# Designing a minibinder against a Rhizobium BON domain-containing protein

The target is a BON domain-containing protein from an unclassified Rhizobium, and the sequence used here may be just one domain of it.

Target sequence: MVYKERTFFGTDPGDAAANQPADLEARVADTLAAMRDAEVSDVSVVARGSTIVLAGFIGSPDEADRAVDAAKSVEGVDAVINQMTIPPLRG

The binding site lies along the target's β-strands and neighboring loops, mixing nonpolar side chains with charged groups and accessible backbone. The binder is a helical minibinder of 90 residues.

Starting binder sequence: SSPADRRYAAAAALFREIMFDYLVGLGHSYSEEIYNFLQQFAIVLENAVEEADSPADRAKYERELRINRKYLEYLERLKAEEEAKAKADD

In silico complex, binder last:
Amino acid sequence: MVYKERTFFGTDPGDAAANQPADLEARVADTLAAMRDAEVSDVSVVARGSTIVLAGFIGSPDEADRAVDAAKSVEGVDAVINQMTIPPLRG
Amino acid sequence: SSPADRRYAAAAALFREIMFDYLVGLGHSYSEEIYNFLQQFAIVLENAVEEADSPADRAKYERELRINRKYLEYLERLKAEEEAKAKADD
């Protein structure tokens, strides 16, 4: 057994529905990228089923809240977990 | 697709599970194991950037590498803060 259970890439295009987390993930990422009231270029979107985890880096708590709300607005998202990091303000 | 694309795809599922579990469980604490893993995955990303089949793929890998490096810097700061606190408590 070479790649136990960790191979989630259904590379079969005929089962696009089986790859819904990747499709949902991309749709959420596109929605975040279109935001004009938050800088999300360093935010990572990870789908696990219909749950979205937002990770990576964002500049402020207000921007994080807006990114969470934007992710929740995407059809098919049941839950959003905010794990974004606001970099330390040293300087 | 390039051989680097396939290596990235094979590693990415594992990366997502490791980082997901770390973020949900430990979050904003230093972990030497996570730091070392991020260093290793940065190598995979560097190779994927160099061997990318298209400008779009290259941009995708460059973004992920940037975020990976930000996590490395963040963890270095957490380690330094934890060490400074331990020293101040002496």
């Amino acid at each position: 057994m070479v790649y136990k259970e960790r191979t989630f890439f259904g590379t079969d295009p005929g089962d696009a529905a089986a790859n819904q987390p990747a499709d949902l993930e991309a749709r959420v990422a596109d929605t975040l990228a279109a935001m004009r009231d938050a800088e999300v270029s360093d935010v990572s979107v990870v789908a696990r089923g219909s749950t979205i985890v937002l990770a990576g880096f964002i500049g402020s708590p207000d921007e994080a809240d807006r990114a969470v709300d934007a992710a929740k607005s995407v059809e098919g998202v049941d839950a959003v977990i905010n794990q974004m990091t606001i970099p330390p303000l040293r300087g | 697709s390039s051989p680097a694309d396939r290596r990235y795809a094979a590693a990415a599922a594992l990366f997502r599970e490791i980082m997901f579990d770390y973020l949900v469980g430990l979050g904003h604490s230093y972990s030497e194991e996570i730091y070392n893993f991020l260093q290793q995955f940065a190598i995979v990303l560097e190779n994927a950037v160099e061997e990318a089949d298209s400008p779009a793929d290259r941009a995708k890998y460059e973004r992920e590498l940037r975020i990976n490096r930000k996590y490395l810097e963040y963890l270095e700061r957490l380690k330094a803060e934890e060490e400074a606190k331990a020293k101040a408590d002496d």

At the start, the binder's first helix reaches from target Glu25 across Val46, Arg48 and Val53 to Gln83. Its third helix lies against the target's Ser41–Val43 stretch, Gly56, Phe57 and Thr85.

All structures and binding outcomes here come from computation, and none has been measured. Each step makes one or more substitutions in the incumbent, the best design so far, and is judged against it.

## Step 1: I67V/Y71H

Introducing I67V/Y71H is predicted to lower binding. In the incumbent's third helix, Ile67 packs against target Asp42, while Tyr71 rests on target Gly56 and Phe57 and hydrogen-bonds to the Gly56 backbone. Both replacements are smaller and may cover this surface less well. However, the variant has no reliable modelled position on the target, and the two effects cannot be separated. The starting design stays.

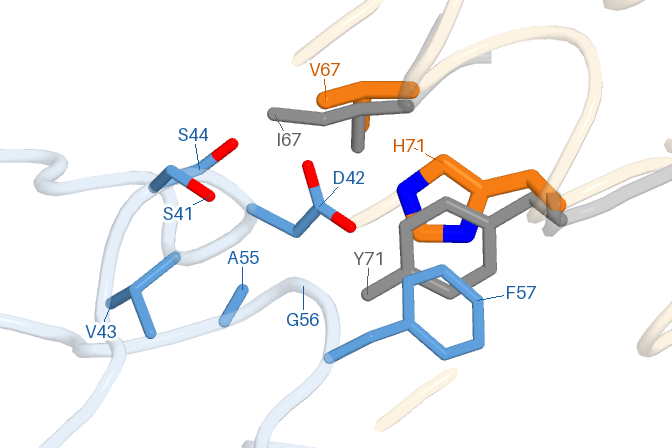
I67V/Y71H laid onto the earlier pose near target Asp42, Gly56 and Phe57, with old side chains gray, new ones orange and target residues blue. Here and below, any dashes link polar atoms that lie close in one sampled model; the description keeps to bonds found in a majority of the models.

## Step 2: F20H

With F20H, the binder may well bind less avidly, according to the prediction. Phe20, in the first helix, lies against target Arg48 and Val53, and with histidine the complex becomes uncertain. A large nonpolar ring probably suits the valine and the arginine's hydrocarbon stem better than a smaller, polar one. Phe20 is kept.

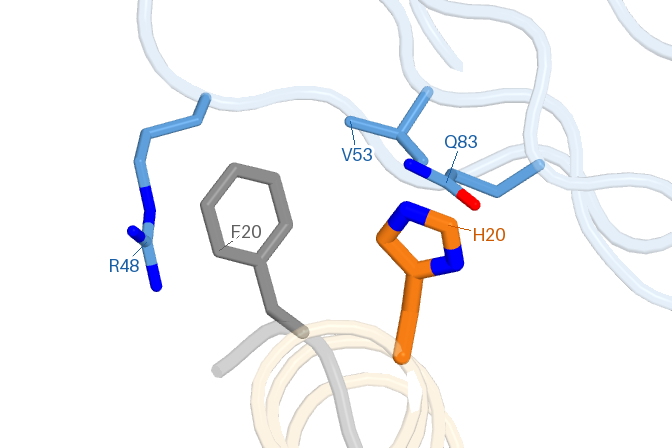
F20H laid onto the earlier pose beside target Arg48 and Val53.

## Step 3: R16Q/I67M/Y74K

Predicted binding after R16Q/I67M/Y74K remains comparable, although the binder shifts. Arg16 gives up a salt bridge to target Glu25 and packing on Val46, and Gln16 instead meets target Phe8 and hydrogen-bonds to its backbone. Met67 extends the old Asp42 contact to target Phe9 and Phe57. Lys74 loses tyrosine's contact with Phe57 but stays on target Thr85, adding a hydrogen bond.

Elsewhere, binder Phe15 and Phe41 reach target Phe8, while binder Arg66 loses its hydrogen bond to target Ser41. Gains and losses appear to cancel, and the incumbent stands.

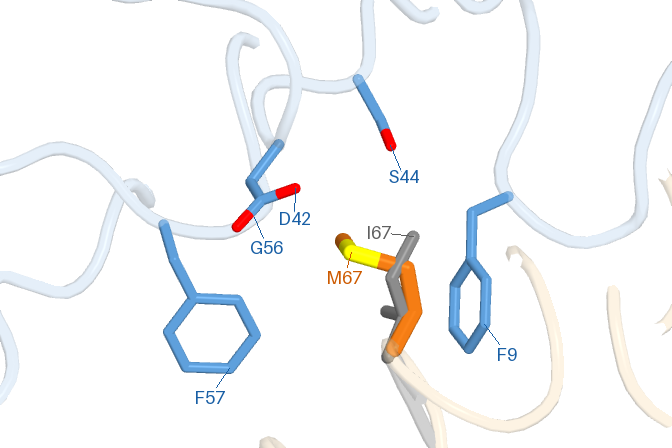
I67M near target Phe9, Asp42 and Phe57, with the old binder laid onto the new pose.

## Step 4: R77Y

Benchmarked against the incumbent, R77Y ranks about equally for predicted binding. Arg77, late in the third helix, only grazes target Pro88, whereas tyrosine packs against it. Aromatic rings often pair well with proline, but this peripheral contact seems to add little and is not adopted.

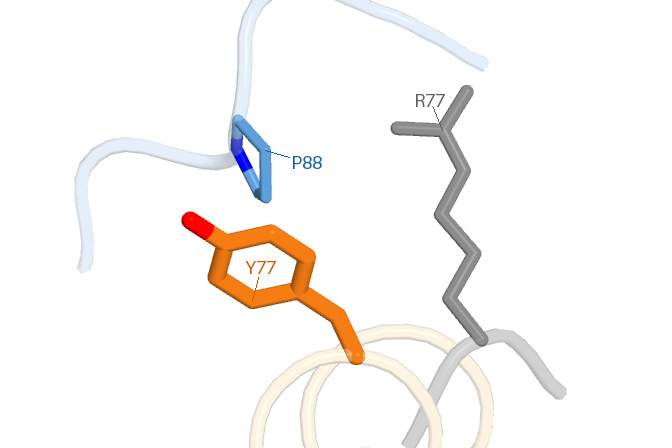
R77Y beside target Pro88.

## Step 5: Y74H

Y74H is likely neutral for predicted binding. Tyr74 touches target Phe57 and Thr85, and the shorter histidine keeps only Phe57. The Thr85 contact therefore looks dispensable here. With nothing gained, the incumbent is unchanged.

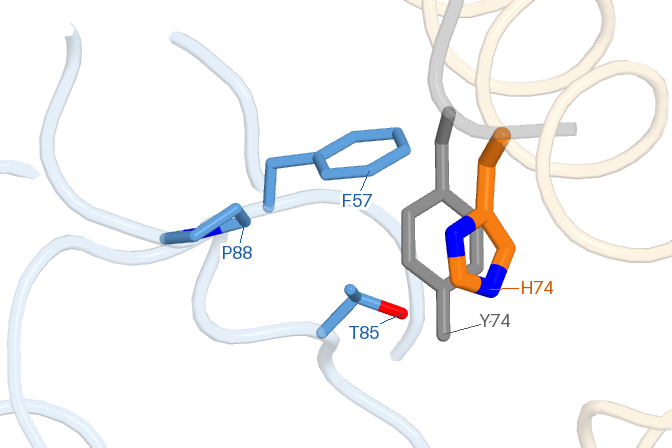
Y74H with target Phe57 and Thr85.

## Step 6: E17Q/Y71F

Once E17Q/Y71F is in the sequence, affinity is expected to be lower. Gln17 lacks the charge that pairs Glu17 with target Arg48, and Phe71 lacks the hydroxyl that lets Tyr71 bond to the target's Gly56 backbone. No dependable binding arrangement emerges. Either substitution could be responsible, and neither is kept.

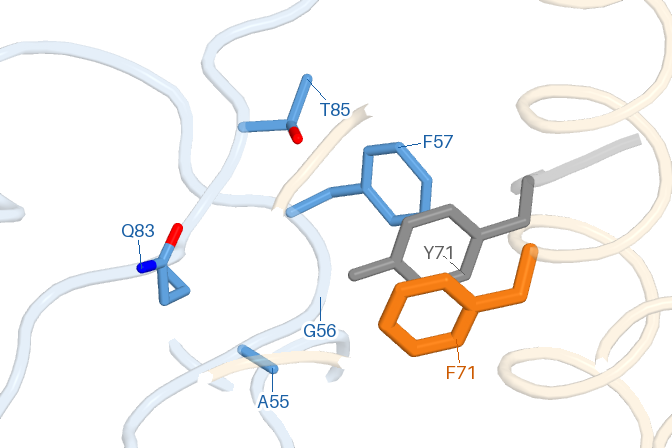
Y71F near target Ala55, Gly56 and Phe57.

## Step 7: Y71V

Introducing Y71V is predicted to weaken binding, and the binder's placement becomes doubtful. This time position 71 changes alone. Short, branched valine probably cannot reach target Gly56 and Phe57 as tyrosine does, and it is also less suited to a helix. The substitution is dropped.

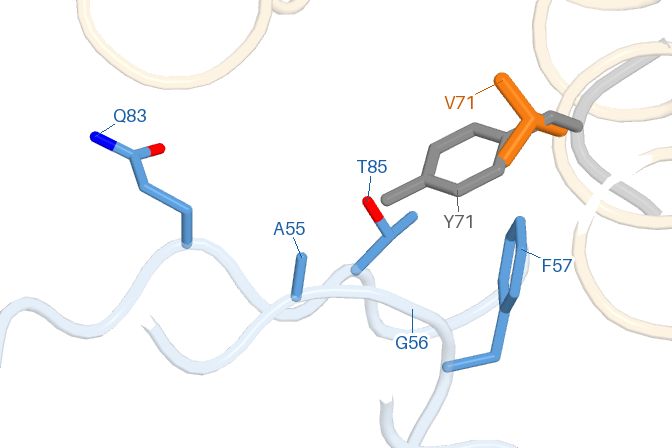
Y71V laid onto the earlier pose near target Gly56 and Phe57.

## Step 8: L23E/R63Q

With L23E/R63Q, the modelled binder may well hold the target less avidly. Leu23, in the first helix, packs on target Gln83 and shares a backbone hydrogen bond with it. Arg63, in the third, bonds to the backbone of target Ser41 and Val43. The variant puts a charge in place of a nonpolar contact and shortens a hydrogen-bond donor. It docks unconvincingly, the cause cannot be assigned, and the incumbent stays.

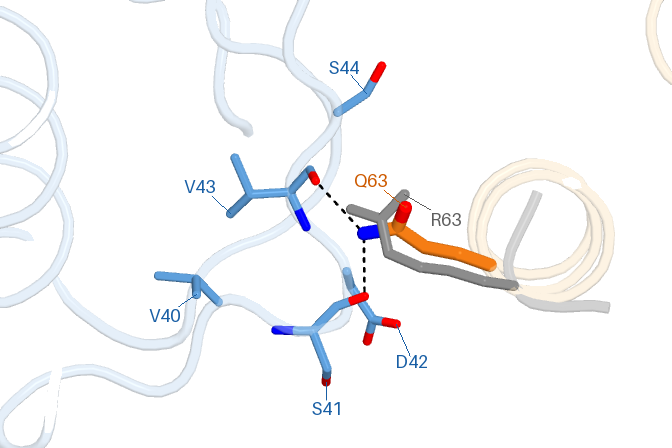
R63Q beside target Ser41, Asp42 and Val43.

## Step 9: F20E/R63M

Predicted binding after F20E/R63M deteriorates sharply, with no trustworthy structure for the complex. Glutamate removes the ring that covers target Arg48 and Val53, and methionine cannot donate Arg63's hydrogen bonds to the target backbone. Although Glu20 could in principle pair with Arg48, there is no sign of such compensation. Both substitutions are discarded.

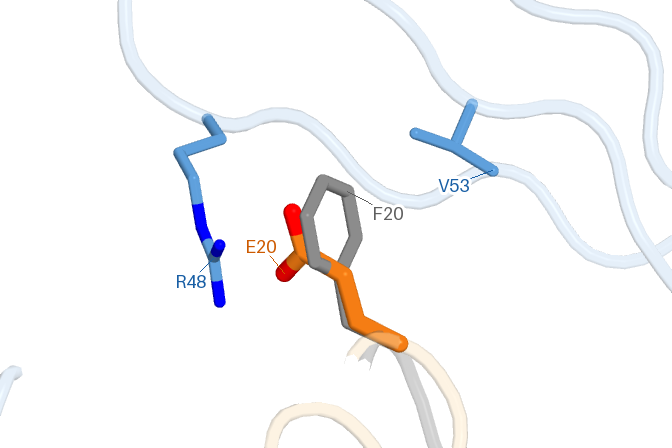
F20E laid onto the earlier pose beside target Arg48 and Val53.

## Step 10: K70R/Y71M/Y74E

Benchmarked against the incumbent, K70R/Y71M/Y74E ranks higher for predicted binding. Arg70 preserves lysine's salt bridge to target Asp42 and its packing on Phe57. Met71 stays on Phe57 but gives up the Gly56 contacts, and Glu74 touches Phe57 and Thr85 as tyrosine does. Binder Arg66 loses its hydrogen bond to target Ser41.

These contacts do not explain the gain, and no single substitution can take the credit. Tyrosine is evidently replaceable at 71 in this combination, perhaps because methionine is long and flexible enough to fit against Phe57. All three carry forward in the new incumbent.

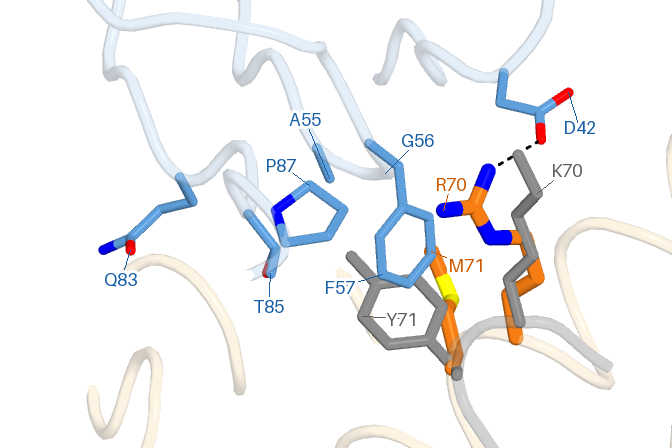
K70R/Y71M with target Asp42, Gly56 and Phe57.

## Step 11: E51Y

E51Y is likely beneficial for predicted binding. Position 51 lies in the binder's second helix, and neither side chain keeps contact with the target, but the binder shifts. Its Val24 now packs on target Ile81, and its Leu26 gains packing and a backbone hydrogen bond with target Gln83, while Leu23 stops packing there. The benefit is presumably indirect, through how the helices sit. This variant becomes the incumbent.

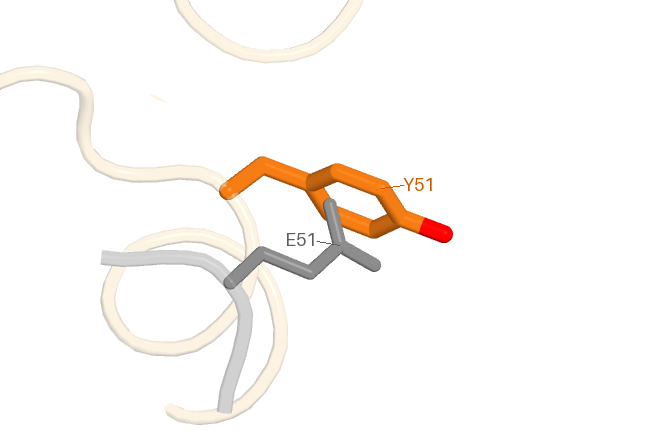
E51Y, with no target residue close enough to draw.

## Step 12: L23E

Once L23E is in the sequence, affinity is expected to be much lower. By now Leu23 covers target Val46, Val53 and Ala55 and keeps its backbone hydrogen bond with Gln83. Glutamate only packs on Gln83. The binder moves, its Phe20 leaving target Ala47 and Thr51 and its Glu17 losing a backbone hydrogen bond with Arg48. A carboxylate is probably too costly to bury on this nonpolar patch, so leucine stays.

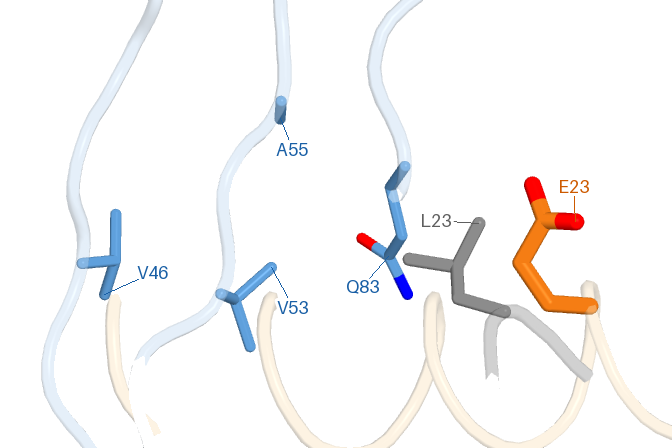
L23E with target Val46, Val53, Ala55 and Gln83.

## Step 13: R63K/E74Y/R77Y

Introducing R63K/E74Y/R77Y is predicted to reduce binding. Lys63 merely brushes the target's Val40–Val43 stretch, where arginine bonds to the backbone. Tyr74 keeps glutamate's contacts with target Phe57 and Thr85, and position 77 has no lasting contact before or after. Binder Leu26 also leaves target Gln83, and Met71 leaves Ala55. Position 63 is a plausible cause, though this step does not isolate it. The set is rejected.

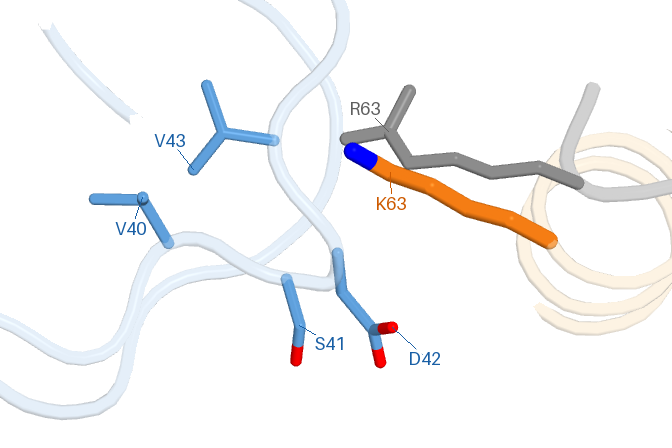
R63K beside target Val40, Ser41 and Val43.

## Step 14: A12V/E74Y

With A12V/E74Y, the binder may well bind more avidly in the model. Position 12, in the first helix, makes no persistent target contact as either residue, and restored Tyr74 has the same partners as Glu74, target Phe57 and Thr85. An aromatic ring may suit Phe57 better than a carboxylate, but the contacts do not show which substitution helps. Both enter the incumbent.

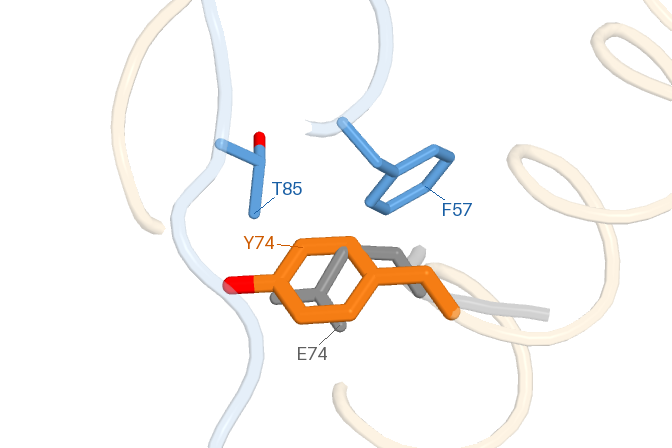
E74Y against target Phe57 and Thr85.

## Step 15: R63K

Predicted binding after R63K alone deteriorates. Arg63 now hydrogen-bonds to the backbone of target Val40, Ser41 and Val43, while lysine reaches only Val43. Since both are positively charged, shape is the likely difference: arginine's broad guanidinium group can span neighboring carbonyls that lysine's compact amine cannot. Arginine is retained.

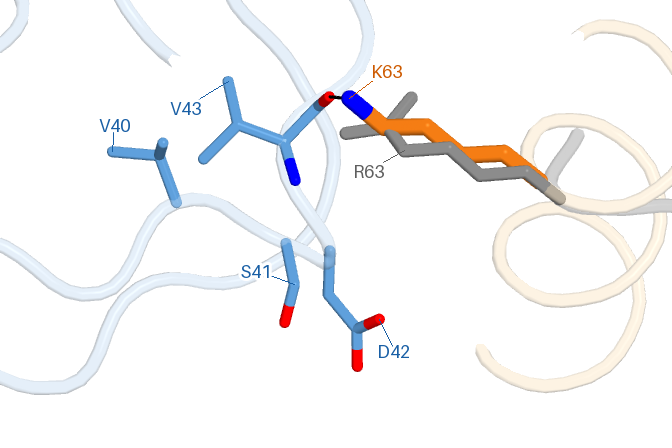
R63K with target Val40, Ser41 and Val43.

## Step 16: D21E/V24E

Benchmarked against the incumbent, D21E/V24E ranks far lower for predicted binding. Asp21 forms a salt bridge with target Arg48, which the longer glutamate fails to keep. Val24 has a backbone hydrogen bond with target Gln83, which Glu24 hardly reaches. Along the same helix, Glu17 loses its backbone bond with Arg48, Phe20 leaves target Thr51 and Leu23 leaves Val46. The pair seems to unseat this helix and is not kept.

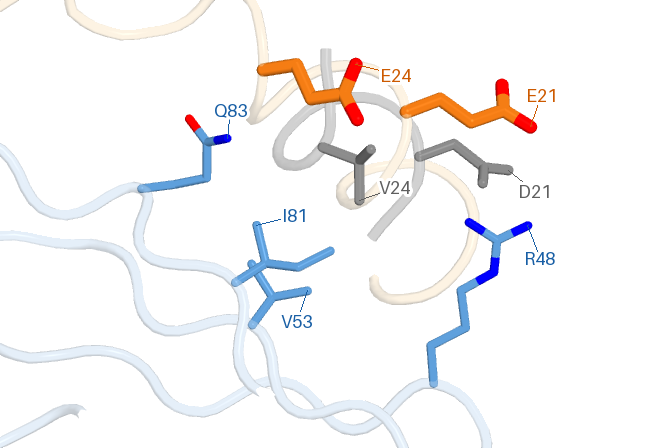
D21E/V24E near target Arg48, Ile81 and Gln83.

## Step 17: R66Y/R70I

R66Y/R70I is likely very detrimental to predicted binding. Both arginines form salt bridges with target Asp42. Arg66 also bonds to the target's Ser41 backbone in this incumbent, and Arg70 packs on Phe57. The neutral replacements remove both charged partners of Asp42, which may be why the binder finds no convincing position. Both arginines stay.

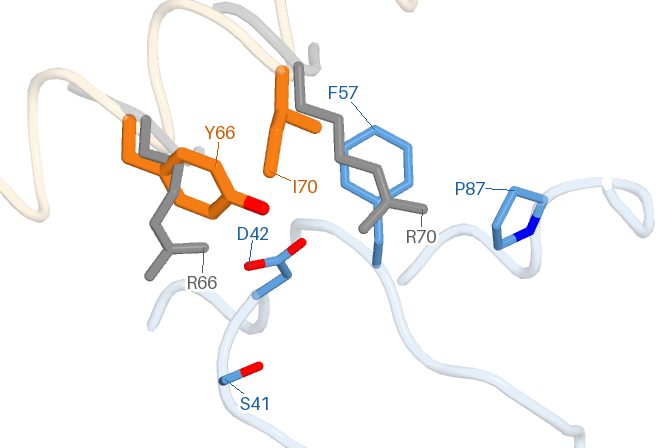
R66Y/R70I laid onto the earlier pose near target Ser41, Asp42 and Phe57.

## Step 18: D53E

Once D53E is in the sequence, affinity is expected to be essentially unchanged. This binder loop position has no sustained target contact with either residue, and the charge is conserved. The incumbent holds.

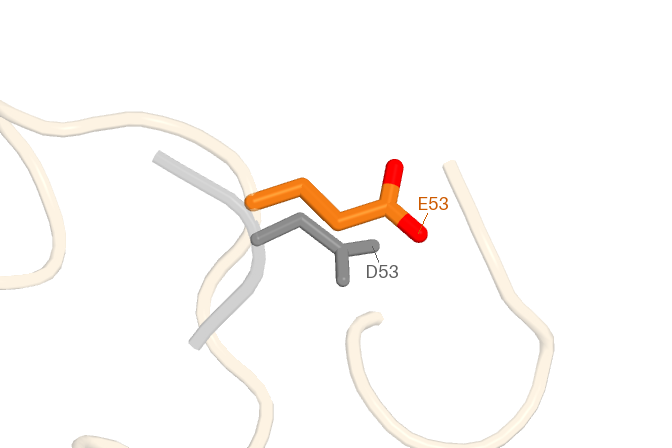
D53E, with no target residue near enough to be shown.

## Step 19: R7H/L72I/R77Y

Introducing R7H/L72I/R77Y is predicted to leave binding intact. Binder positions 7 and 72, in the first and third helices, make no regular target contact before or after. Tyr77 gains packing on target Pro88, again without evident benefit, and the variant is not adopted.

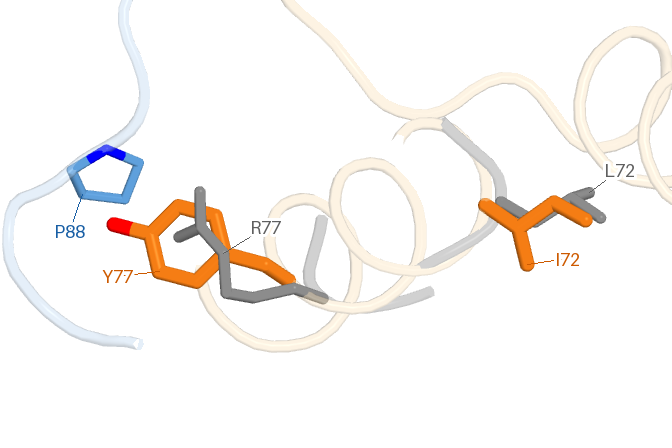
L72I/R77Y with target Pro88.

## The resulting design

The best design comes from step 14 and differs from the start by A12V/E51Y/K70R/Y71M, with position 74 back at tyrosine. Its predicted binding is far better than the starting design's, and its interface is modelled with confidence.

Final binder sequence: SSPADRRYAAAVALFREIMFDYLVGLGHSYSEEIYNFLQQFAIVLENAVEYADSPADRAKYERELRINRRMLEYLERLKAEEEAKAKADD

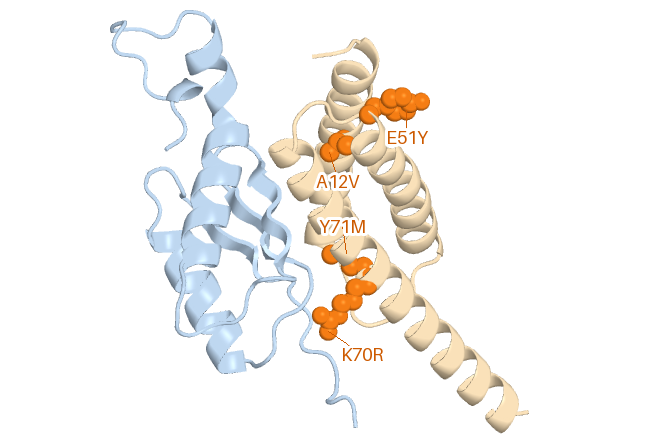
The final complex, with the target pale blue, the binder pale orange and side chains that differ from the start as orange spheres.

## What this target wants from a binder

On the binder's first helix, the predictions favor a nonpolar center with charged neighbors. Phe20 and Leu23 cover the strand surface around target Val46 and Val53, and His20 or Glu23 each lowers predicted binding on its own. Glu17 and Asp21 pair with target Arg48, Arg16 with Glu25, and the backbones of Leu23 and Val24 with Gln83. Positions 16, 17, 21 and 24 change only in combinations, so their individual weight is uncertain, but D21E/V24E is a pairing to avoid.

On the third helix, the predictions favor arginine at 63 for the target's Val40–Val43 backbone, where even lysine falls short. Positive charge at 66 and 70 complements target Asp42, against which Ile67 also packs, and removing both charges is heavily disfavored. Position 71 appears to need reach toward target Phe57: tyrosine serves, as does methionine alongside Arg70, but valine fares worse. Position 74 is more tolerant, with tyrosine in the best design.

Extra packing on target Pro88 brings no predicted gain, whereas Tyr51, away from the interface, is favored and seems to act by reseating the binder.